The binder covered a patch of strands and loops, bordered by helices, on a NIPSNAP domain-containing protein from Phenylobacterium. This surface mixed exposed leucines and prolines with a few charged side chains and stretches of backbone open to hydrogen bonding.

Target sequence: MYDYFELTTGREAGAVQSVARGLAVAPVAPAAVFAPLLGYPSNTVLALFPALEAEAALAVTRAPGVTSALRTRLSPTARPAPGAAPAPGGIYVHNWFNIDAGAVEEFVALSVEAWPDFEARFDARIFGLFLAEESEPDRSQGARRLLLMTRYGDLGVWQASRDPTTDAMKIFARRRELTRVSLARSCVLLP

Starting minibinder, 65 residues: GIPPENWNLEQFEKFQDKVNESYFKLYFYGDKLSEEEKEEALKAFKIIEKLAKKFTKEYSEEEKK

A model of the two together, with the target as the first chain:
Amino acid sequence: MYDYFELTTGREAGAVQSVARGLAVAPVAPAAVFAPLLGYPSNTVLALFPALEAEAALAVTRAPGVTSALRTRLSPTARPAPGAAPAPGGIYVHNWFNIDAGAVEEFVALSVEAWPDFEARFDARIFGLFLAEESEPDRSQGARRLLLMTRYGDLGVWQASRDPTTDAMKIFARRRELTRVSLARSCVLLP
Amino acid sequence: GIPPENWNLEQFEKFQDKVNESYFKLYFYGDKLSEEEKEEALKAFKIIEKLAKKFTKEYSEEEKK
């Protein structure tokens, strides 16, 4: 289990880096901290923590320099394995999927089926596919959300990986049929 | 256009906040782009990544002191 935070910072120069540094020395160490690349507002910090007790989670949302926060409880699916760490370098894409609640098992199975060919063909490595805790809007809409985190060698590799002619992309096309809405945004993993 | 490599952090952050849907479409819907458009996007991507990594390193180094 993990807690994923989308934190908003102030607009002063270095605000993102200051918040990120504070998180890196928190009493509970984050699994990963990211700065925005394309898609997020420039005053955003993304952080993945092991699941936190309420007091520790509140401390993250109240960390110095944080002006607002969104926390999402995540359950890993096929990845990551317990204790796995994100590889440094490259860029990361955080891709949110909204799907029919009944499609979670099939969505995960299609993803796992596609990954070997995808990872063999591109300089890309799936870090994790996470199932978000069901929210009240999710329940009322019969939906669930998944977060896919993938490391690519660079943005150009990500662009090239959208080539529809590969076997992996044929499988992802079937996965897309299960998907109501998706949104991918890129970021940089911080040391 | 292609971002200049010599932007400071403030200029880069203004660009990130003004990134229009066109850059996102290059990632999601790039199959409708010409080869020339793809090549121009690749040039821009390299500079964007350079700037992001540069500022991550610079601010991390300064705050340690």

At the centre of the patch, the target's Pro36 to Ser42 ran out of a strand and into a loop. The binder's first helix lay along this stretch, while its second reached from the target's Leu155 across to Leu190 and Arg21. All structures and binding effects here are computed estimates, still to be tested by experiment.

## Trial 1: Position 17

The variant with glutamine in place of the binder's Asp17 showed reduced predicted binding. On the first helix, the aspartate had formed a salt bridge with the target's Arg11 and hydrogen bonds to the side chain and backbone of its Ser42. The variant could not be placed reliably, but a longer, neutral side chain probably suited that network poorly. The starting design remained the running best.

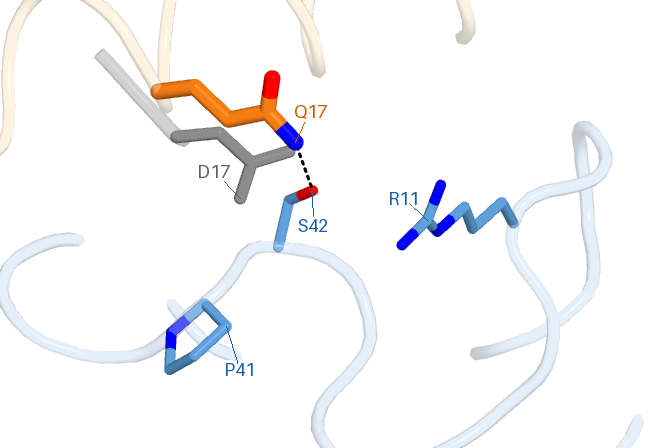
Glutamine (orange) in place of the binder's Asp17 (gray), with the target's Arg11, Pro41 and Ser42 in blue. In every panel, a dashed line is a polar contact in that particular model; the discussion ignores those that don't recur across predictions.

## Trial 2: Position 27

Carrying lysine in place of Tyr27, the binder was predicted to far outperform the running best. The first-helix tyrosine had made no steady contact, whereas lysine rested against the target's Leu183, plausibly through the hydrocarbon part of its chain.

Elsewhere, the binder's Phe24 and Tyr59 gained contacts with the target's Leu183 and Ala20, respectively, while binder residues Val19 and Ile48 let go of the target's Leu38. The benefit may therefore have come partly from a shift in how the binder sat. Lys27 was carried forward.

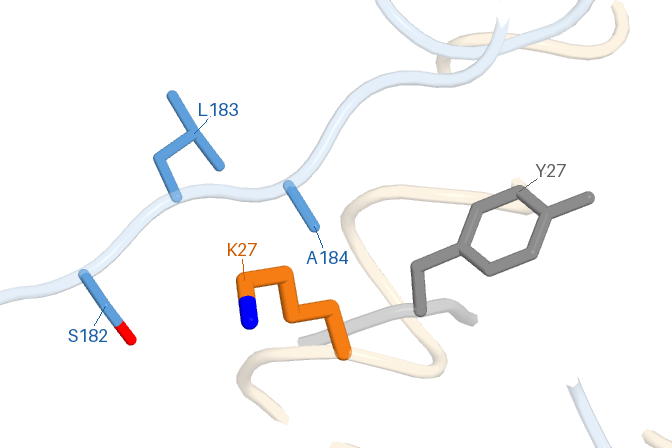
Lysine in place of Tyr27 beside the target's Ser182, Leu183 and Ala184, with the old binder laid onto the new pose.

## Trial 3: Positions 60 and 63

With alanine in place of Ser60 and lysine in place of Glu63, predicted binding improved. Both sat near the end of the second helix. Alanine settled against the target's Pro191, which serine had only grazed. Glu63 had by now only a faint contact with the target's Arg21, and lysine instead donated a hydrogen bond to the Pro191 backbone. Either contact could explain the gain, and both edits were kept.

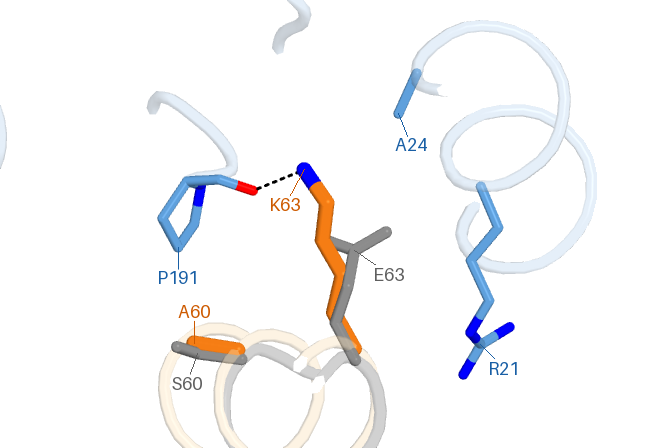
Alanine in place of Ser60 and lysine in place of Glu63, with the target's Arg21, Ala24 and Pro191.

## Trial 4: Positions 13 and 16

With serine in place of Glu13 and tryptophan in place of Gln16, the modelled interface became far weaker. Both original first-helix residues had leaned on the target's Ser42, and Gln16 had hydrogen-bonded to the target backbone at Pro36 and Leu37. No dependable pose emerged. A bulky indole probably could not reproduce the amide's bonds, though the shorter serine may also have mattered. Neither edit was kept.

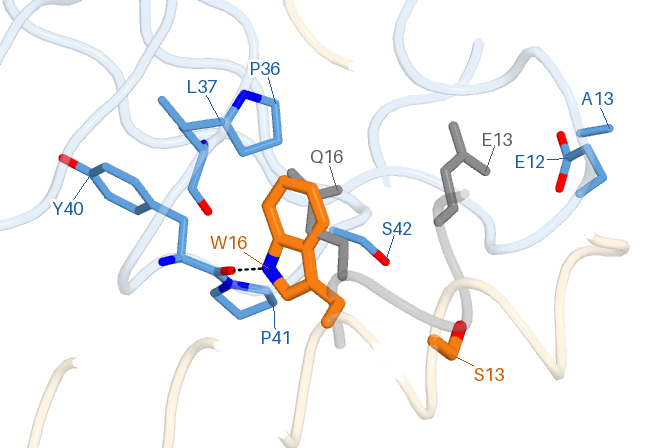
Serine in place of Glu13 and tryptophan in place of Gln16, near the target's Pro36, Leu37 and Ser42.

## Trial 5: Positions 16 and 49

The variant with valine in place of Gln16 and aspartate in place of Glu49 was predicted to perform far worse than the running best. Valine touched the target's Leu37, but its side chain could not form glutamine's hydrogen bonds. On the second helix, the shorter aspartate kept glutamate's bond to the target's Leu155 backbone and stayed near the like-charged Asp154, but no longer reached the target's Ile91.

The binder's Asp17 also lost its salt bridge and backbone hydrogen bond. New packing elsewhere against the target's Leu38 and Leu155 apparently could not compensate, and the pair was dropped.

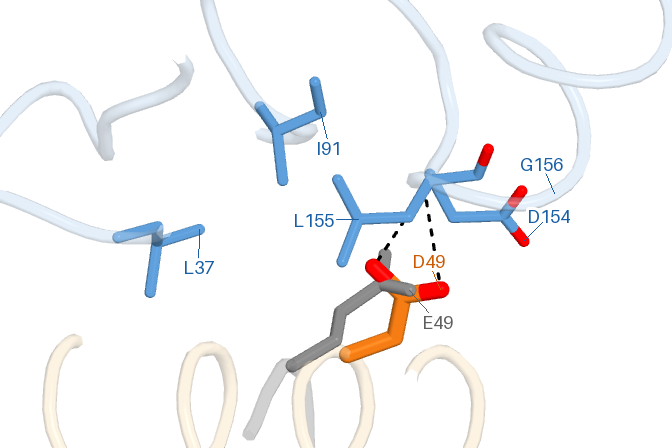
Aspartate in place of Glu49, with the target's Ile91, Asp154 and Leu155.

## Trial 6: Positions 16 and 52

With arginine in place of Gln16 and isoleucine in place of Ala52, the design was predicted to be a far inferior binder. Its position on the target was uncertain. Arginine may have been too long for glutamine's backbone bonds, or isoleucine may have crowded the target's Leu37 and Val188, which the second-helix alanine had just brushed. The running best stood.

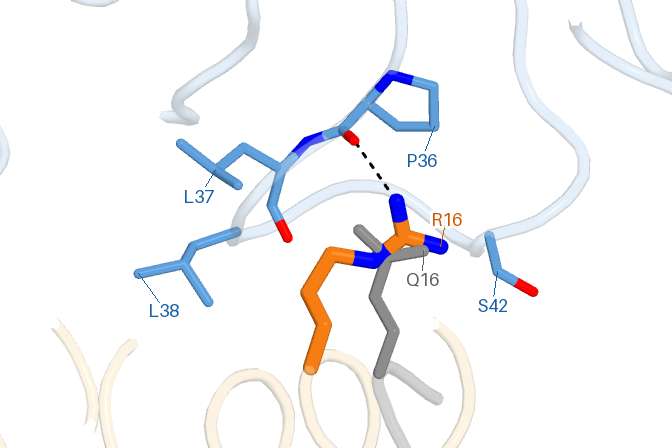
Arginine in place of Gln16, with the target's Pro36, Leu37, Leu38 and Ser42.

## Trial 7: Positions 10 and 49

The variant with phenylalanine in place of Glu10 and lysine in place of Glu49 showed greatly reduced predicted binding. Glu10, on the first helix, had hardly met the target's Ala13, whereas Glu49 had hydrogen-bonded to the target's Leu155 backbone. Lysine might seem a natural partner for the target's nearby Asp154, but it cannot accept a hydrogen bond as glutamate does. Without a trustworthy pose that explanation stayed tentative, and both edits were discarded.

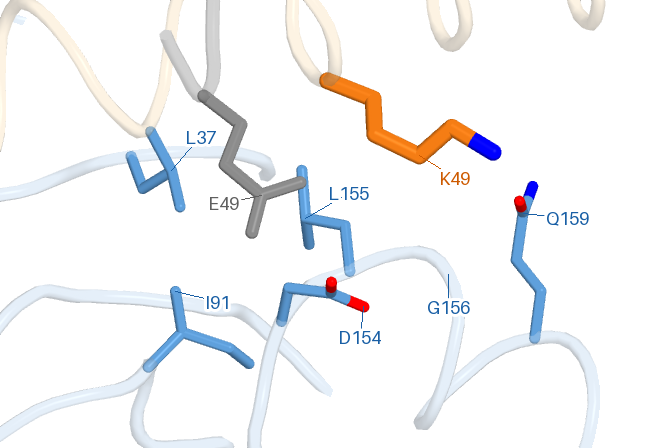
Lysine in place of Glu49, with the target's Ile91, Asp154, Leu155 and Gln159.

## Trial 8: Positions 16 and 24

Carrying aspartate in place of Gln16 and arginine in place of Phe24, the binder was predicted to fall far short of the running best. It found no convincing placement. Aspartate is shorter than glutamine and lacks its hydrogen-bond donor, while arginine put a flexible, charged chain where a first-helix ring had covered the target's Gly39. Either could have hurt, and neither was retained.

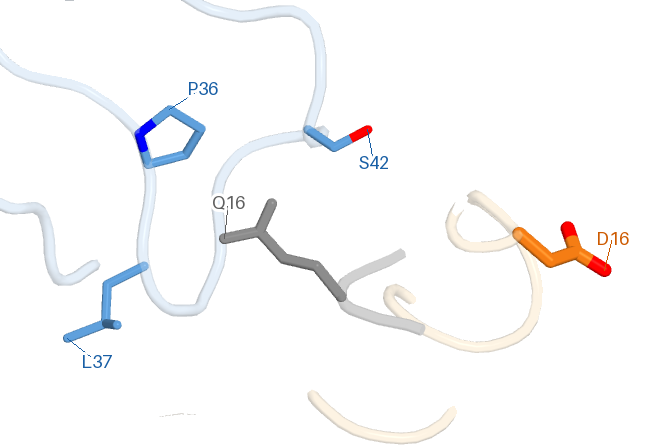
Aspartate in place of Gln16 near the target's Pro36, Leu37 and Ser42, with the variant laid onto the earlier pose.

## Trial 9: Positions 17 and 63

With serine in place of Asp17 and asparagine in place of Lys63, predicted binding weakened sharply. The new contacts could not be established. Serine, like glutamine before it, lacked the charge to pair with the target's Arg11, and asparagine may have been too short to reach the target's Pro191 backbone. The binder kept Asp17 and Lys63.

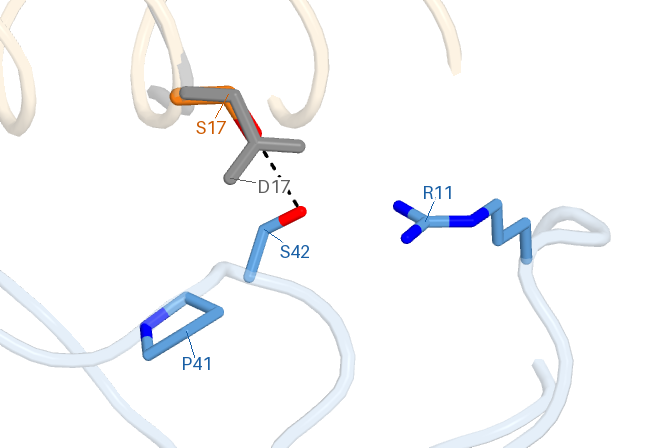
Serine in place of Asp17, with the target's Arg11, Pro41 and Ser42.

## Trial 10: Position 56

With tyrosine in place of Thr56, the modelled interface became weaker. The second-helix threonine had rested on the target's Leu190. Tyrosine kept that contact and added the target's Gln17, Ala35 and Val188, yet the binder's Lys27 came away from the target's Leu183. The large ring may have gained local packing at the expense of the overall fit, and Thr56 stayed.

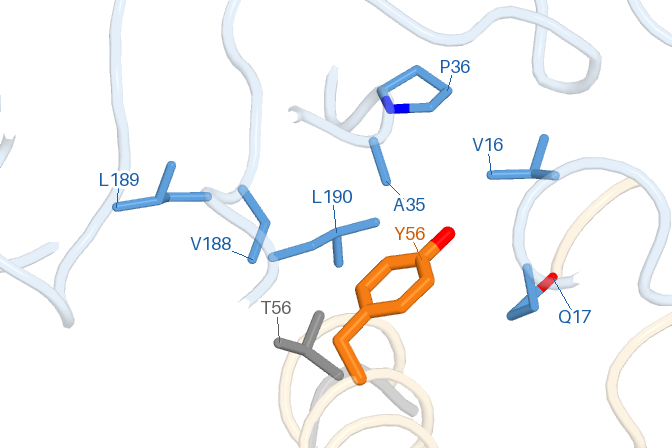
Tyrosine in place of Thr56, with the target's Gln17, Ala35, Val188 and Leu190.

## Trial 11: Positions 52 and 56

The variant with threonine in place of Ala52 and serine in place of Thr56 was predicted to perform far worse than the running best. The new threonine pressed more fully against the target's Leu37 and Val188, while serine only skimmed its Leu190 and Pro191. Losing a methyl group at position 56 may have loosened the fit, or extra bulk at 52 may have strained it. Both edits were left behind.

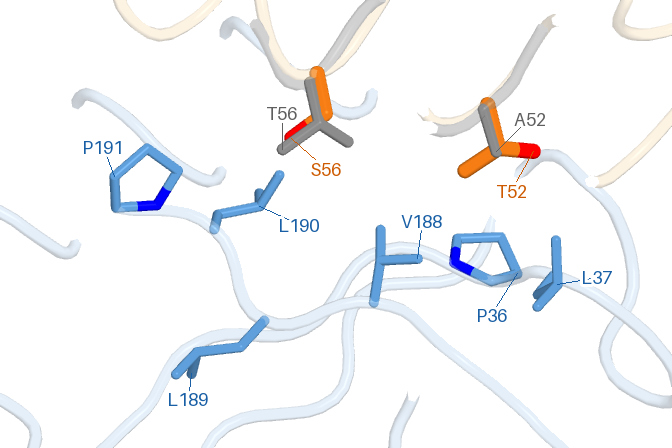
Threonine in place of Ala52 and serine in place of Thr56, with the target's Leu37, Val188, Leu190 and Pro191.

## Trial 12: Positions 24 and 48

With tyrosine in place of Phe24 and valine in place of Ile48, the design was predicted to be a superior binder. Tyrosine kept a ring against the target's Gly39, and its hydroxyl allowed a hydrogen bond to that residue's backbone. On the second helix, isoleucine had contacted the target's Leu37, while the smaller valine nestled against both Leu37 and Leu38. The pair entered the running best, with their separate contributions unresolved.

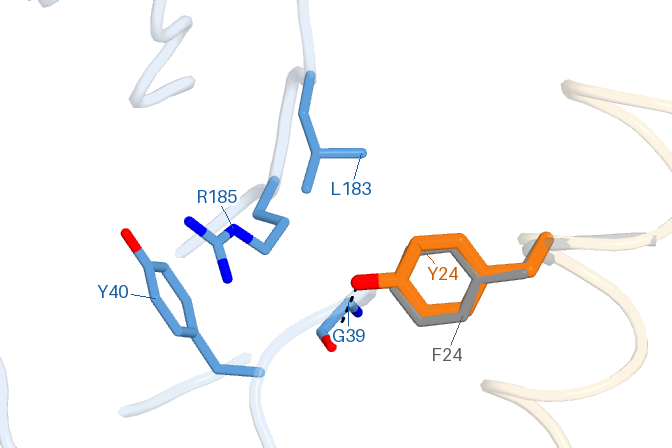
Tyrosine in place of Phe24, with the target's Gly39, Tyr40, Leu183 and Arg185.

## Trial 13: Positions 45 and 49

The variant with glycine in place of Phe45 and lysine in place of Glu49 showed much lower predicted binding. No reliable complex emerged. Glycine removed a ring that had lain against the target's Leu38 and may also have destabilized the second helix. Lysine again removed the carboxylate that had bonded to the target's Leu155 backbone. The running best was unchanged.

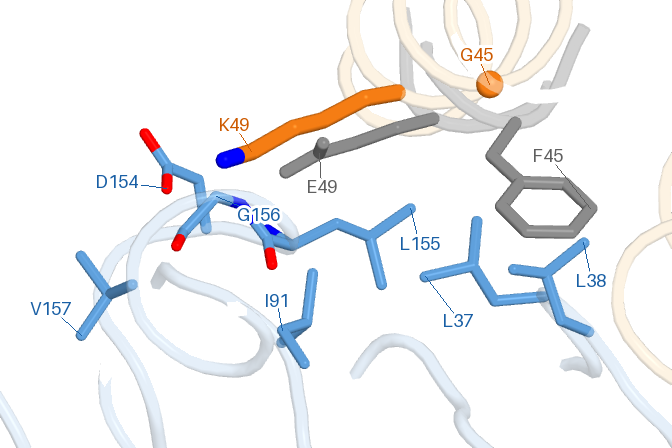
Glycine in place of Phe45 and lysine in place of Glu49 near the target's Leu38, Asp154 and Leu155, with the variant laid onto the earlier pose.

## Trial 14: Positions 6 and 24

Carrying lysine in place of Asn6 and phenylalanine in place of Tyr24, the binder roughly matched the running best in predicted binding. Position 6, in a loop, made no lasting contact in either form. Phenylalanine still covered the target's Gly39 but gave up the hydrogen bond, and the binder's Tyr59 lost touch with the target's Pro191. This suggested that the ring mattered more than the hydroxyl, although the loop edit could have masked a difference. Neither edit was adopted.

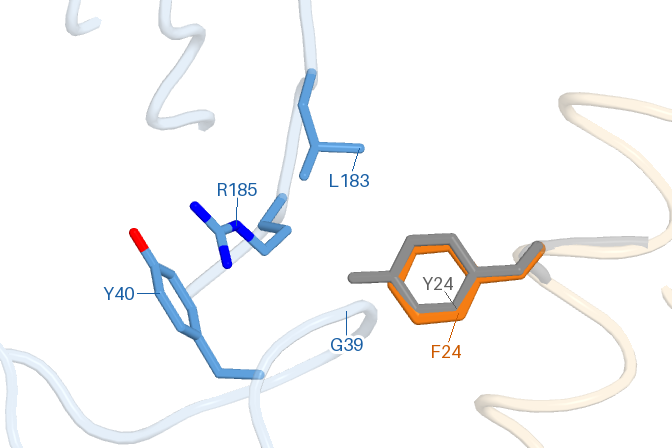
Phenylalanine in place of Tyr24, with the target's Gly39, Tyr40, Leu183 and Arg185.

## Trial 15: Positions 49 and 60

With aspartate in place of Glu49 and leucine in place of Ala60, predicted binding weakened greatly. The pose was too uncertain to read. Aspartate may again have fallen short of the target's Ile91, and leucine may have been too large beside the target's Pro191. Both were set aside.

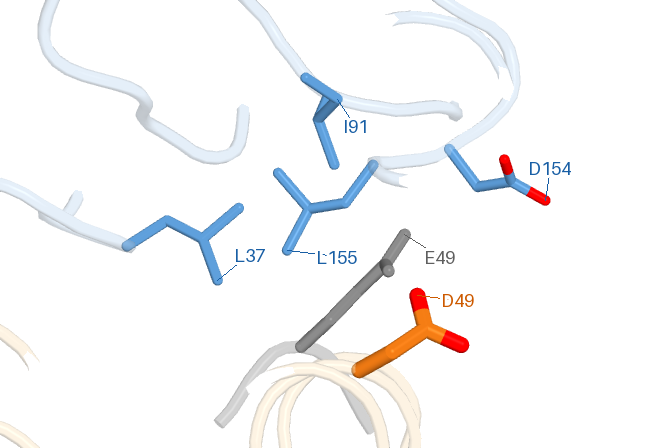
Aspartate in place of Glu49 near the target's Ile91, Asp154 and Leu155, with the variant laid onto the earlier pose.

## What the predictions favored

The overall best was the design from trial 12, predicted to bind far better than the start. It carried Tyr24, Lys27, Val48, Ala60 and Lys63, and its interface was modelled with confidence.

Final sequence: GIPPENWNLEQFEKFQDKVNESYYKLKFYGDKLSEEEKEEALKAFKIVEKLAKKFTKEYAEEKKK

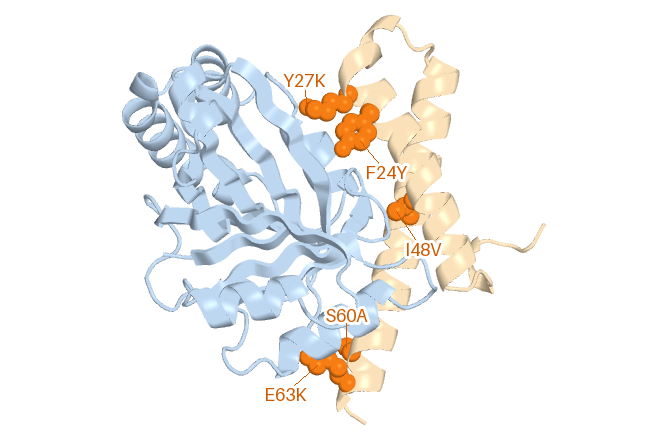
The final complex, with the target pale blue, the binder pale orange and side chains that differ from the start as orange spheres.

On the binder's first helix, the predictions favored precise polar contacts: Gln16 to the target backbone at Pro36 and Leu37, and Asp17 to the target's Arg11 and Ser42. Farther along, they favored an aromatic ring at 24 over the target's Gly39 and lysine at 27 against its Leu183.

On the second helix, they favored hydrophobic side chains at 45 and 48 by the target's Leu37 and Leu38, glutamate at 49 reaching its Ile91 and Leu155, and modest sizes at 52 and 56, namely alanine and threonine. Alanine at 60 and lysine at 63 suited the target's terminal Pro191. The binder's Asn20, Tyr23 and Lys53 also bonded to target backbone, and its Tyr59 packed broadly, but these were never varied.

The predictions argued against neutralizing Asp17 or putting a large ring at 56. Every variant that replaced the binder's Gln16 or Glu49 also fared far worse, though always alongside a second edit. Overall, they favored preserving these polar anchors and fitting side chains of the appropriate size around them.